Editing a nanobody against a phage head-tail adapter protein

The target was a phage head-tail adapter protein.

Target sequence: MALKAYRETLNDGFLQYGYKKTERSEEGKRIGEKFHEEGKLAYKVMSLRDSDYKVVGVLTTGLDVKVKTLYPPSFRKINKNKLKVLIDGIEYDVIKADHDSNKQYLFFYLQQAVKSRE

Starting nanobody: QVQLQESGGGLVQAGGSLRLSCAASGSTFSDYSMGWYRQAPGKQRELVAVISDGEPMYADSVKGRFTISRDNAKNTVYLQMDSLRPEDTAVYYCNAKSRYNLLESYWGQGTQVTVSS

Structure prediction before any mutation:
């Protein structure tokens, strides 16, 4: 919808969500994995609060970032098992995908799958 | 610290084209996702396009008309704007966001684009 974005400014970038799928040669031999996109969403980076660590605390010790997006209706049927998010070429595991009560917004709790060396 | 300088703005008639440039200095350019934002009078700043080391991504309002590209050798990002409309009138800002710390970002001063009917 052309006008929906002005209601909430989700301006920090675009993410892709999807899955890693086995890539095979023409002979059927496993040669690697490739990210298969299910969708793209504009996002806003959220400040991490102590309550966010409680939400994910028994699931992981490594919450790296929380992002807010619009909730796409197709997400209702997404299999969240092994869901991945790609931001700027960096792959994140989705620790939790949560939403507000009205399913207006989707929240991804993310941990970087392979941490960069800085 | 990253410093960004936009150029290429101006006045153009509807249906015309402009190419914006943003020169970056101060840091390793490849560590940053580059983007263009715009802010029309009385409106919130909105994301237009972003490019990192993958496929560029665009706001729906500009898809098919605008093209973002980058030249890592020149530390420069471009926005080619075709089929311009009066609604594209805004100050256009270049943005550099760290790929490794999504809270670290830098902004240019902006360049005015005005599209007359």
């Amino acid at each position: 919808m052309a006008l929906k974005a002005y209601r909430e400014t989700l301006n920090d970038g675009f993410l892709q969500y999807g899955y890693k799928k086995t890539e095979r040669s023409e002979e059927g031999k496993r040669i690697g994995e490739k990210f298969h996109e299910e969708g793209k969403l504009a996002y806003k980076v959220m400040s991490l609060r102590d309550s966010d660590y409680k939400v994910v605390g028994v699931l992981t010790t490594g919450l790296d970032v929380k992002v807010k997006t619009l909730y796409p209706p197709s997400f209702r049927k997404i299999n969240k098992n092994k869901l991945k998010v790609l931001i700027d070429g960096i792959e994140y595991d989705v620790i939790k995908a949560d939403h507000d009560s009205n399913k207006q917004y989707l929240f991804f709790y993310l941990q970087q799958a392979v941490k960069s060396r800085e | 610290q990253v410093q960004l300088q936009e150029s290429g703005g101006g006045l153009v008639q509807a249906g015309g084209s402009l190419r914006l440039s943003c020169a970056a200095s101060g840091s390793t350019f490849s560590d940053y996702s580059m983007g263009w934002y715009r802010q029309a009078p009385g409106k919130q700043r909105e994301l237009v396009a972003v490019i990192s080391d993958g496929e560029p991504m665009y706001a729906d309002s500009v898809k098919g008309r605008f093209t973002i590209s980058r030249d890592n050798a020149k530390n420069t990002v471009y926005l080619q704007m075709d089929s311009l409309r009066p609604e594209d009138t805004a100050v256009y800002y270049c943005n550099a966001k760290s790929r490794y710390n999504l809270l670290e970002s830098y902004w240019g001063q902006g360049t005015q684009v005005t599209v007359s009917s």

All structures and binding outcomes here were predicted by computer, not measured.

The first design carried L103->Y in the nanobody's CDR3 (numbering is sequential along each chain, not by an antibody scheme). L103 only grazed the target's V45. The edit made for a better predicted binder. The tyrosine lay against target residues V45, L48 and V65 and hydrogen-bonded to the backbone of M46 and K66. Its larger ring probably filled a hydrophobic patch that leucine could hardly reach, while adding a polar anchor. This design became the current lead.

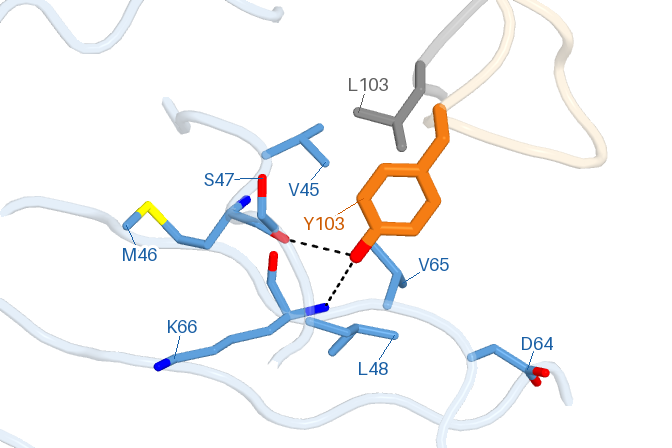
L103->Y near target V45, M46, L48, V65 and K66, with the old side chain gray, the new one orange and target residues blue. In every panel, a dashed line is a polar contact in that particular model; some don't hold up in repeat predictions, and the text doesn't count them.

Next came Y103->R, replacing the ring that sat on the target's V45, L48 and V65. This variant's affinity was estimated to be lower than that of the current lead. Arginine merely brushed target V45, M46 and L48, and the backbone hydrogen bonds were gone. Length alone was apparently not enough, and a flexible, charged side chain is a poor match for nonpolar surface. Y103 stayed.

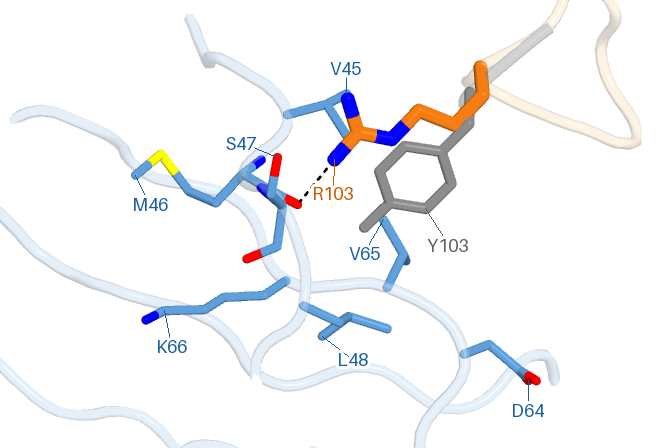
Y103->R beside target V45, M46, L48 and V65.

Another design combined S33->H in CDR1 with Y58->M in CDR2. S33 touched and hydrogen-bonded to the target's D88, while Y58 hardly reached target F14. The binder bearing both was predicted to underperform the current lead by a wide margin and was dropped. It could not be placed reliably on the target, so there were no new contacts to read. Losing the serine's bond may have mattered, but the two edits could not be separated.

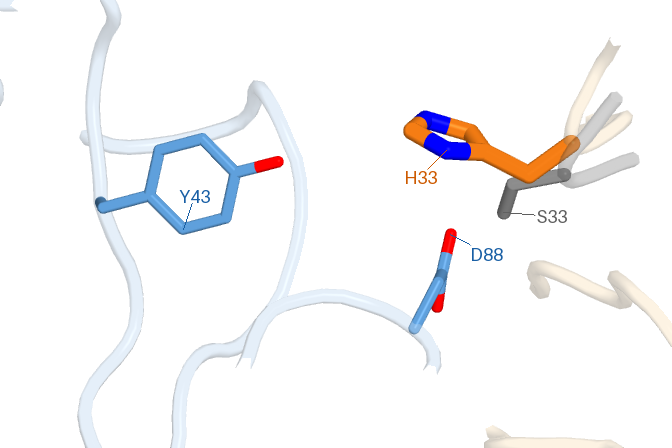
S33->H beside target Y43 and D88.

S33->R changed that same serine, the partner of target D88, on its own. With this edit in the binder, predicted affinity rose. Arginine still rested against D88 and now hydrogen-bonded to the backbone of target D12, and the nanobody's framework residue L47 picked up a contact with target N11. A long, positive side chain plausibly suited a spot flanked by aspartates. R33 joined Y103 in the current lead.

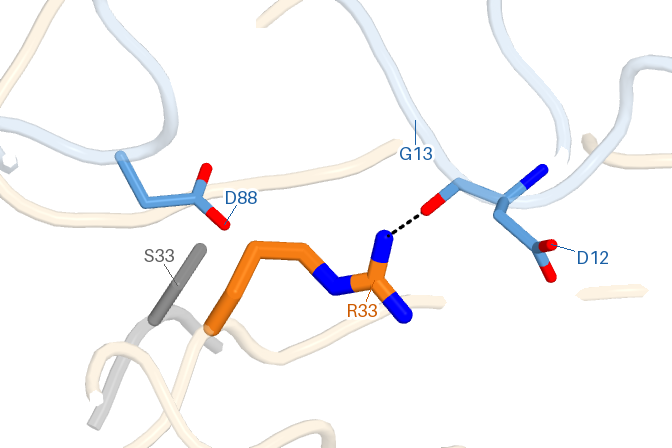
S33->R with target D12, G13 and D88.

M57->L altered a CDR2 methionine that lay against the target's F14 and K40. The computed verdict was a loss, and the edit was discarded. Leucine touched the same residues, but the nanobody's V50 lost its contact with F14. The shorter, branched side chain may have changed how CDR2 settled around that ring.

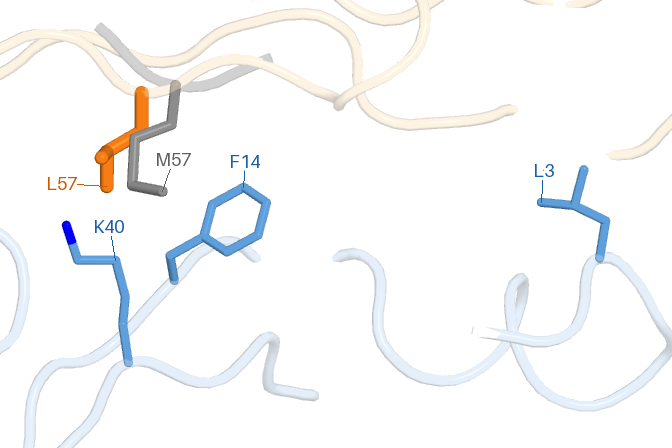
M57->L near target L3, F14 and K40.

L102->R replaced a CDR3 leucine nestled against target V65 and I87. In the prediction it made for a far worse binder, and no dependable bound arrangement emerged. The likely cause was the cost of pushing a bulky, charged group between aliphatic side chains that offer it no hydrogen bonds. L102 was retained.

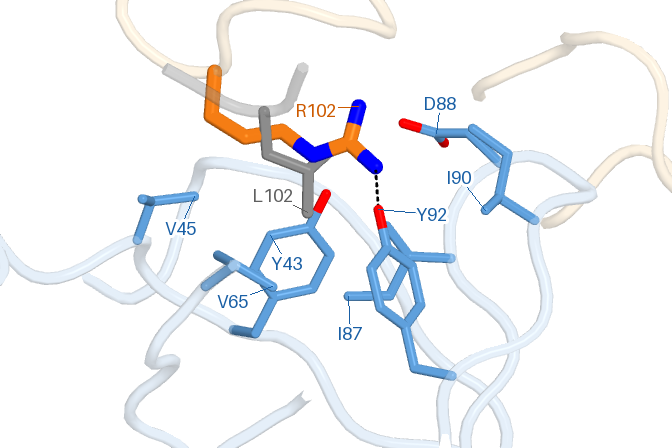
L102->R among target V45, V65, I87 and Y92.

R33->Y exchanged the arginine that linked the target's D12 backbone and D88. The variant's affinity was estimated to be far below that of the current lead, and its position on the target was uncertain. A rigid, neutral ring presumably could not follow arginine's path or complement the acidic surroundings. Since the small serine had been tolerated, shape may have mattered as well as charge. R33 stayed.

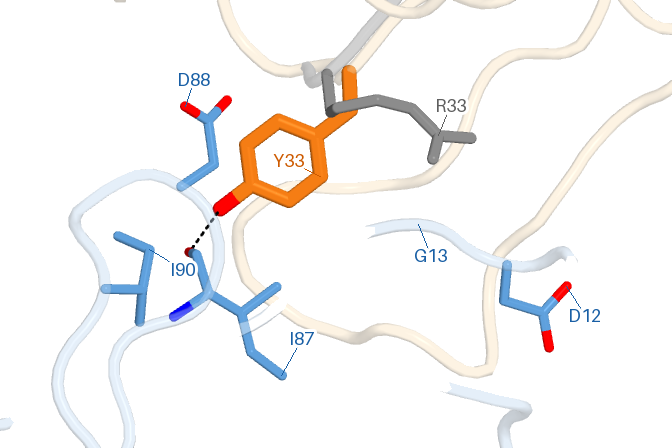
R33->Y near target D12, G13, I87 and D88.

S52->A and M57->F were made together in CDR2, where S52 touched target D88 and M57 touched target F14 and K40. The binder bearing them was predicted to outperform the current lead. Alanine kept the D88 contact, and phenylalanine kept F14 and K40 while also reaching target Q16. Broader coverage by a flat aromatic ring was a plausible explanation, although neither edit was tested alone. Both were carried forward.

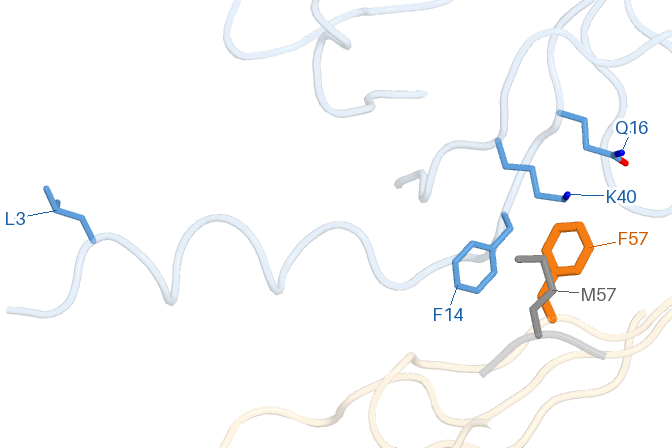
M57->F with target L3, F14, Q16 and K40.

The next design paired K97->S with R99->V in CDR3. K97 leaned on target D12, and R99 hydrogen-bonded to the backbone of target D88. When these went into the binder, predicted affinity fell sharply, and no trustworthy complex was obtained. Removing two long, positive side chains near the target's aspartates probably cost both reach and charge complementarity, though each edit's share was unknown. Neither was kept.

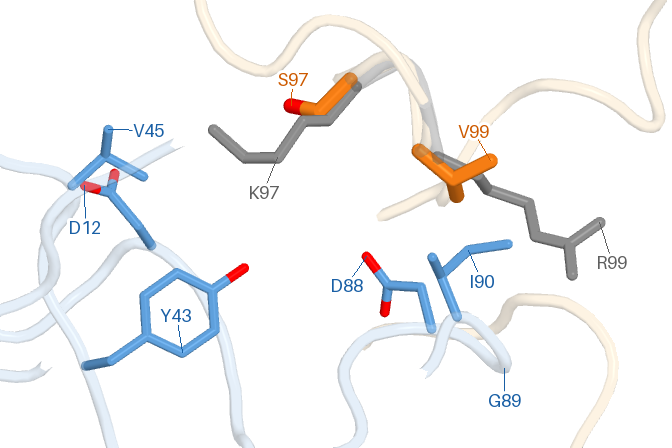
K97->S and R99->V laid onto the earlier design's pose, near target D12, D88, G89 and I90.

L102->T and Y103->L changed neighboring residues. L102 sat on target V65 and I87, while Y103 covered target V45, L48 and V65 and bonded to the backbone of M46 and K66. The computed verdict was a heavy loss, with no clear binding geometry. Shrinking both side chains, and making one polar, likely stripped away much of the loop's hydrophobic contact. The current lead was unchanged.

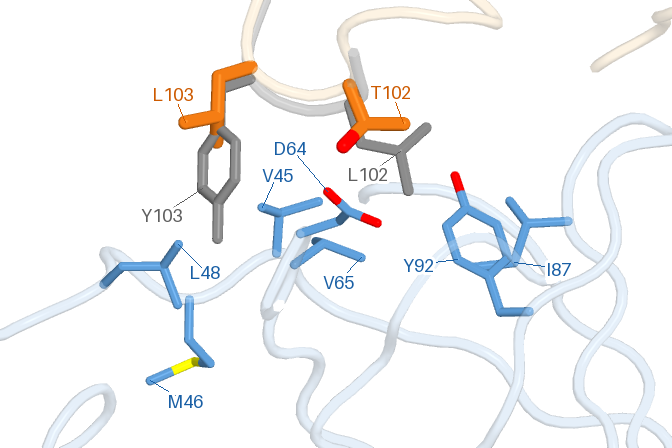
L102->T and Y103->L laid onto the earlier design's pose, near target V45, L48, V65 and I87.

Y58->A removed the CDR2 ring that only skimmed target F14. It made for an essentially unchanged binder in the prediction. Alanine was just as marginal against F14, and elsewhere the nanobody's R99 gained packing against target D88. The ring seemed to contribute little to the interface, but with no clear gain the edit was not adopted.

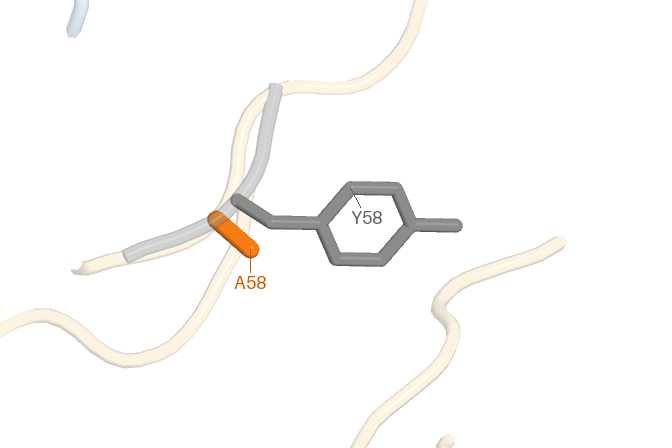
Y58->A, with no target residue close enough to be drawn.

S98->N and E104->I changed two CDR3 residues that had no consistent contact with the target. This variant's affinity was estimated to be higher than that of the current lead. The new side chains made no consistent contact either, but other nanobody residues gained some: D31 formed a salt bridge with target R117, Y100 also met R117, and R99 settled against target I90. The effect was probably indirect, perhaps through a shift in loop shape or the removal of a negative charge, and it could not be assigned to either edit. Both entered the current lead.

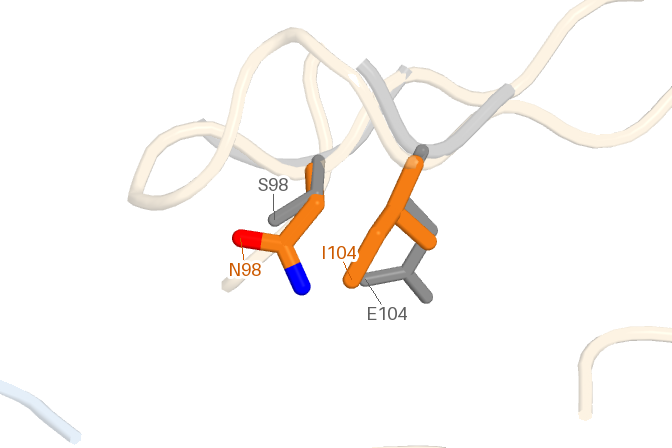
S98->N and E104->I, with no target residue near enough to be shown.

R99->P replaced the arginine that bonded to the target's D88 backbone and now also lay on I90. The binder bearing it was predicted to fall far short of the current lead. Proline made only glancing contact with target D88, I90 and Y92. It has no hydrogen-bond donor and restricts the backbone, so it may have distorted CDR3 as well as removing the bond. R99 stayed.

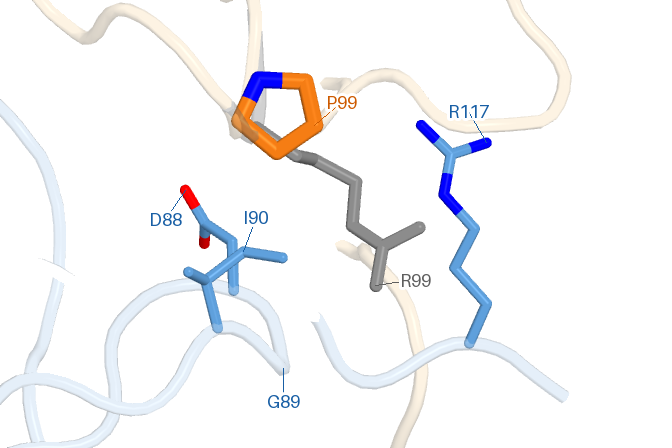
R99->P near target D88, G89, I90 and R117.

Y103->L, this time alone, restored the starting residue. In the current lead, the tyrosine covered target V45, L48 and V65 and bonded to the M46 backbone. With leucine back in the binder, predicted affinity fell. Of those partners it kept only V45. The nanobody's L102 also picked up V45, but Y100 lost a backbone hydrogen bond with target Q112. This supported the idea that the site favored tyrosine's reach and hydrogen bonding, and Y103 was kept. The milder drop suggested that L102->T had added to the earlier paired loss, although the lead had changed in between.

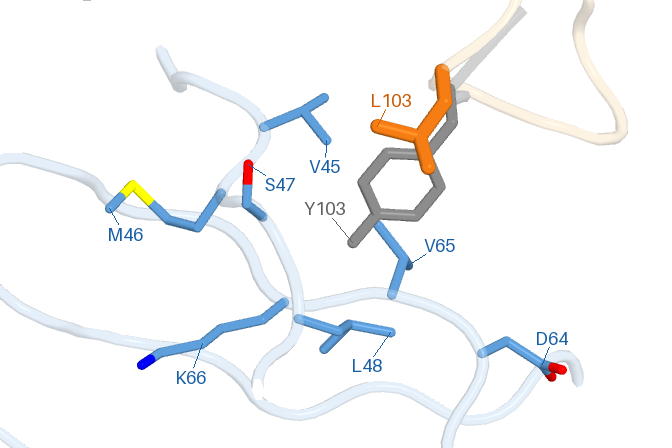
Y103->L beside target V45, M46, L48 and V65.

S30->D put an acid at a CDR1 position that lightly touched target R117. The computed verdict was neutral. Aspartate found no stable partner, and the nanobody's D31 and Y100 both lost their contacts with R117, including the salt bridge. Those contacts therefore seemed to be worth little, which cast doubt on them as the reason for the gain from S98->N and E104->I. S30 was left in place.

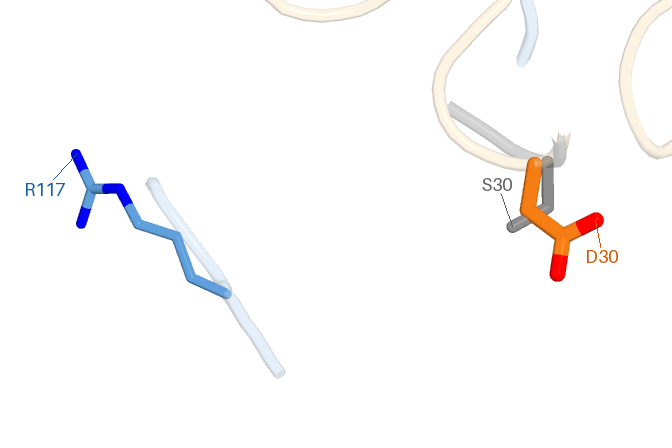
S30->D with target R117.

R33->Y was tried again on the updated lead, where arginine still bonded to the target's D12 backbone and rested on D88. It made for a much worse predicted binder, with no reliable placement on the target. The intervening CDR2 and CDR3 edits had apparently done nothing to accommodate a ring here, and R33 remained.

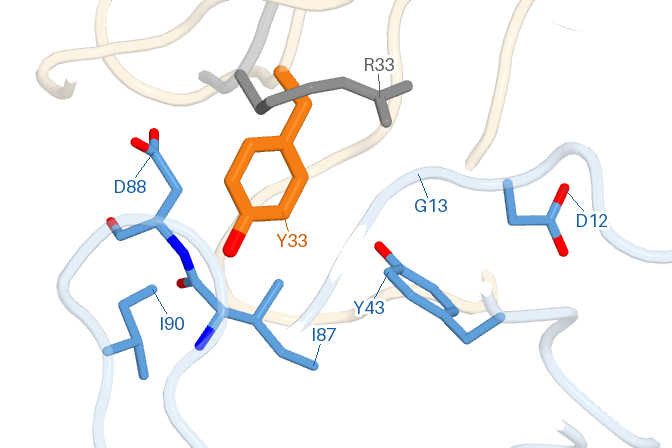
R33->Y among target D12, G13, Y43 and D88.

L102->R was also repeated, with the leucine still seated on target V65 and I87. The variant's affinity was estimated to be far lower than that of the current lead, and its binding mode was unresolved. As before, a charge in a hydrophobic site was the probable cause, and the edit was rejected.

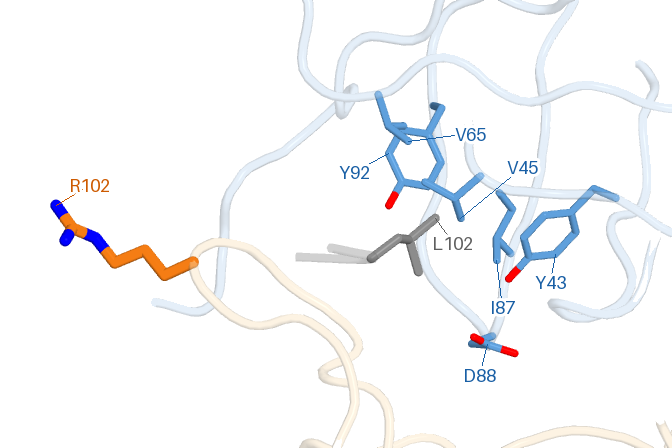
L102->R laid onto the earlier design's pose, near target V45, V65, I87 and Y92.

The best design overall carried S33->R, S52->A, M57->F, S98->N, L103->Y and E104->I. It was predicted to bind far better than the starting nanobody, and its interface was modelled with confidence.

Final nanobody: QVQLQESGGGLVQAGGSLRLSCAASGSTFSDYRMGWYRQAPGKQRELVAVIADGEPFYADSVKGRFTISRDNAKNTVYLQMDSLRPEDTAVYYCNAKNRYNLYISYWGQGTQVTVSS

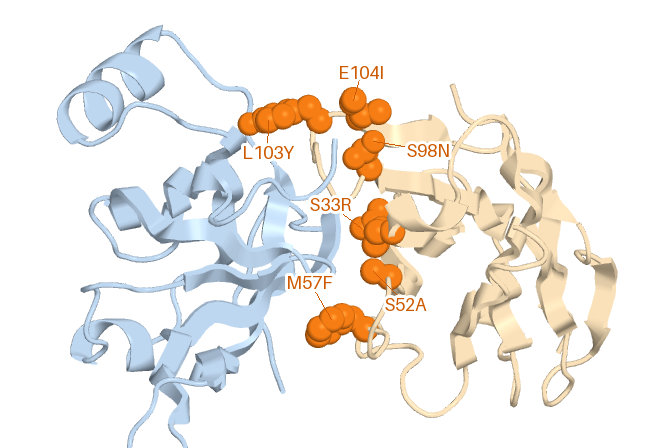
The whole final complex, with the target pale blue, the nanobody pale orange and side chains that differ from the start as orange spheres.

Taken together, the predictions favored a binder that covered the target's hydrophobic patch with CDR3. That meant an aliphatic leucine at binder position 102 against target V65 and I87, and a tyrosine at 103 spanning target V45, L48 and V65 while bonding to the M46 backbone. Around the target's D12 and D88, they favored long, positive side chains: arginine at binder positions 33 and 99, and possibly lysine at 97, which was never changed alone. Against target F14, Q16 and K40, they favored phenylalanine at binder position 57, at least alongside alanine at 52. The binder's N98 and I104 helped as a pair without steady contacts of their own. Its framework residues Y37 and R45 held target N11, and its Y100 lay on target I90, but these were never varied.

The predictions argued against arginine at binder position 102 or 103, leucine at 57 or 103, tyrosine at 33, proline at 99, and replacing K97 and R99 together with short, neutral residues. The single edits at the peripheral binder positions 30 and 58 made little predicted difference.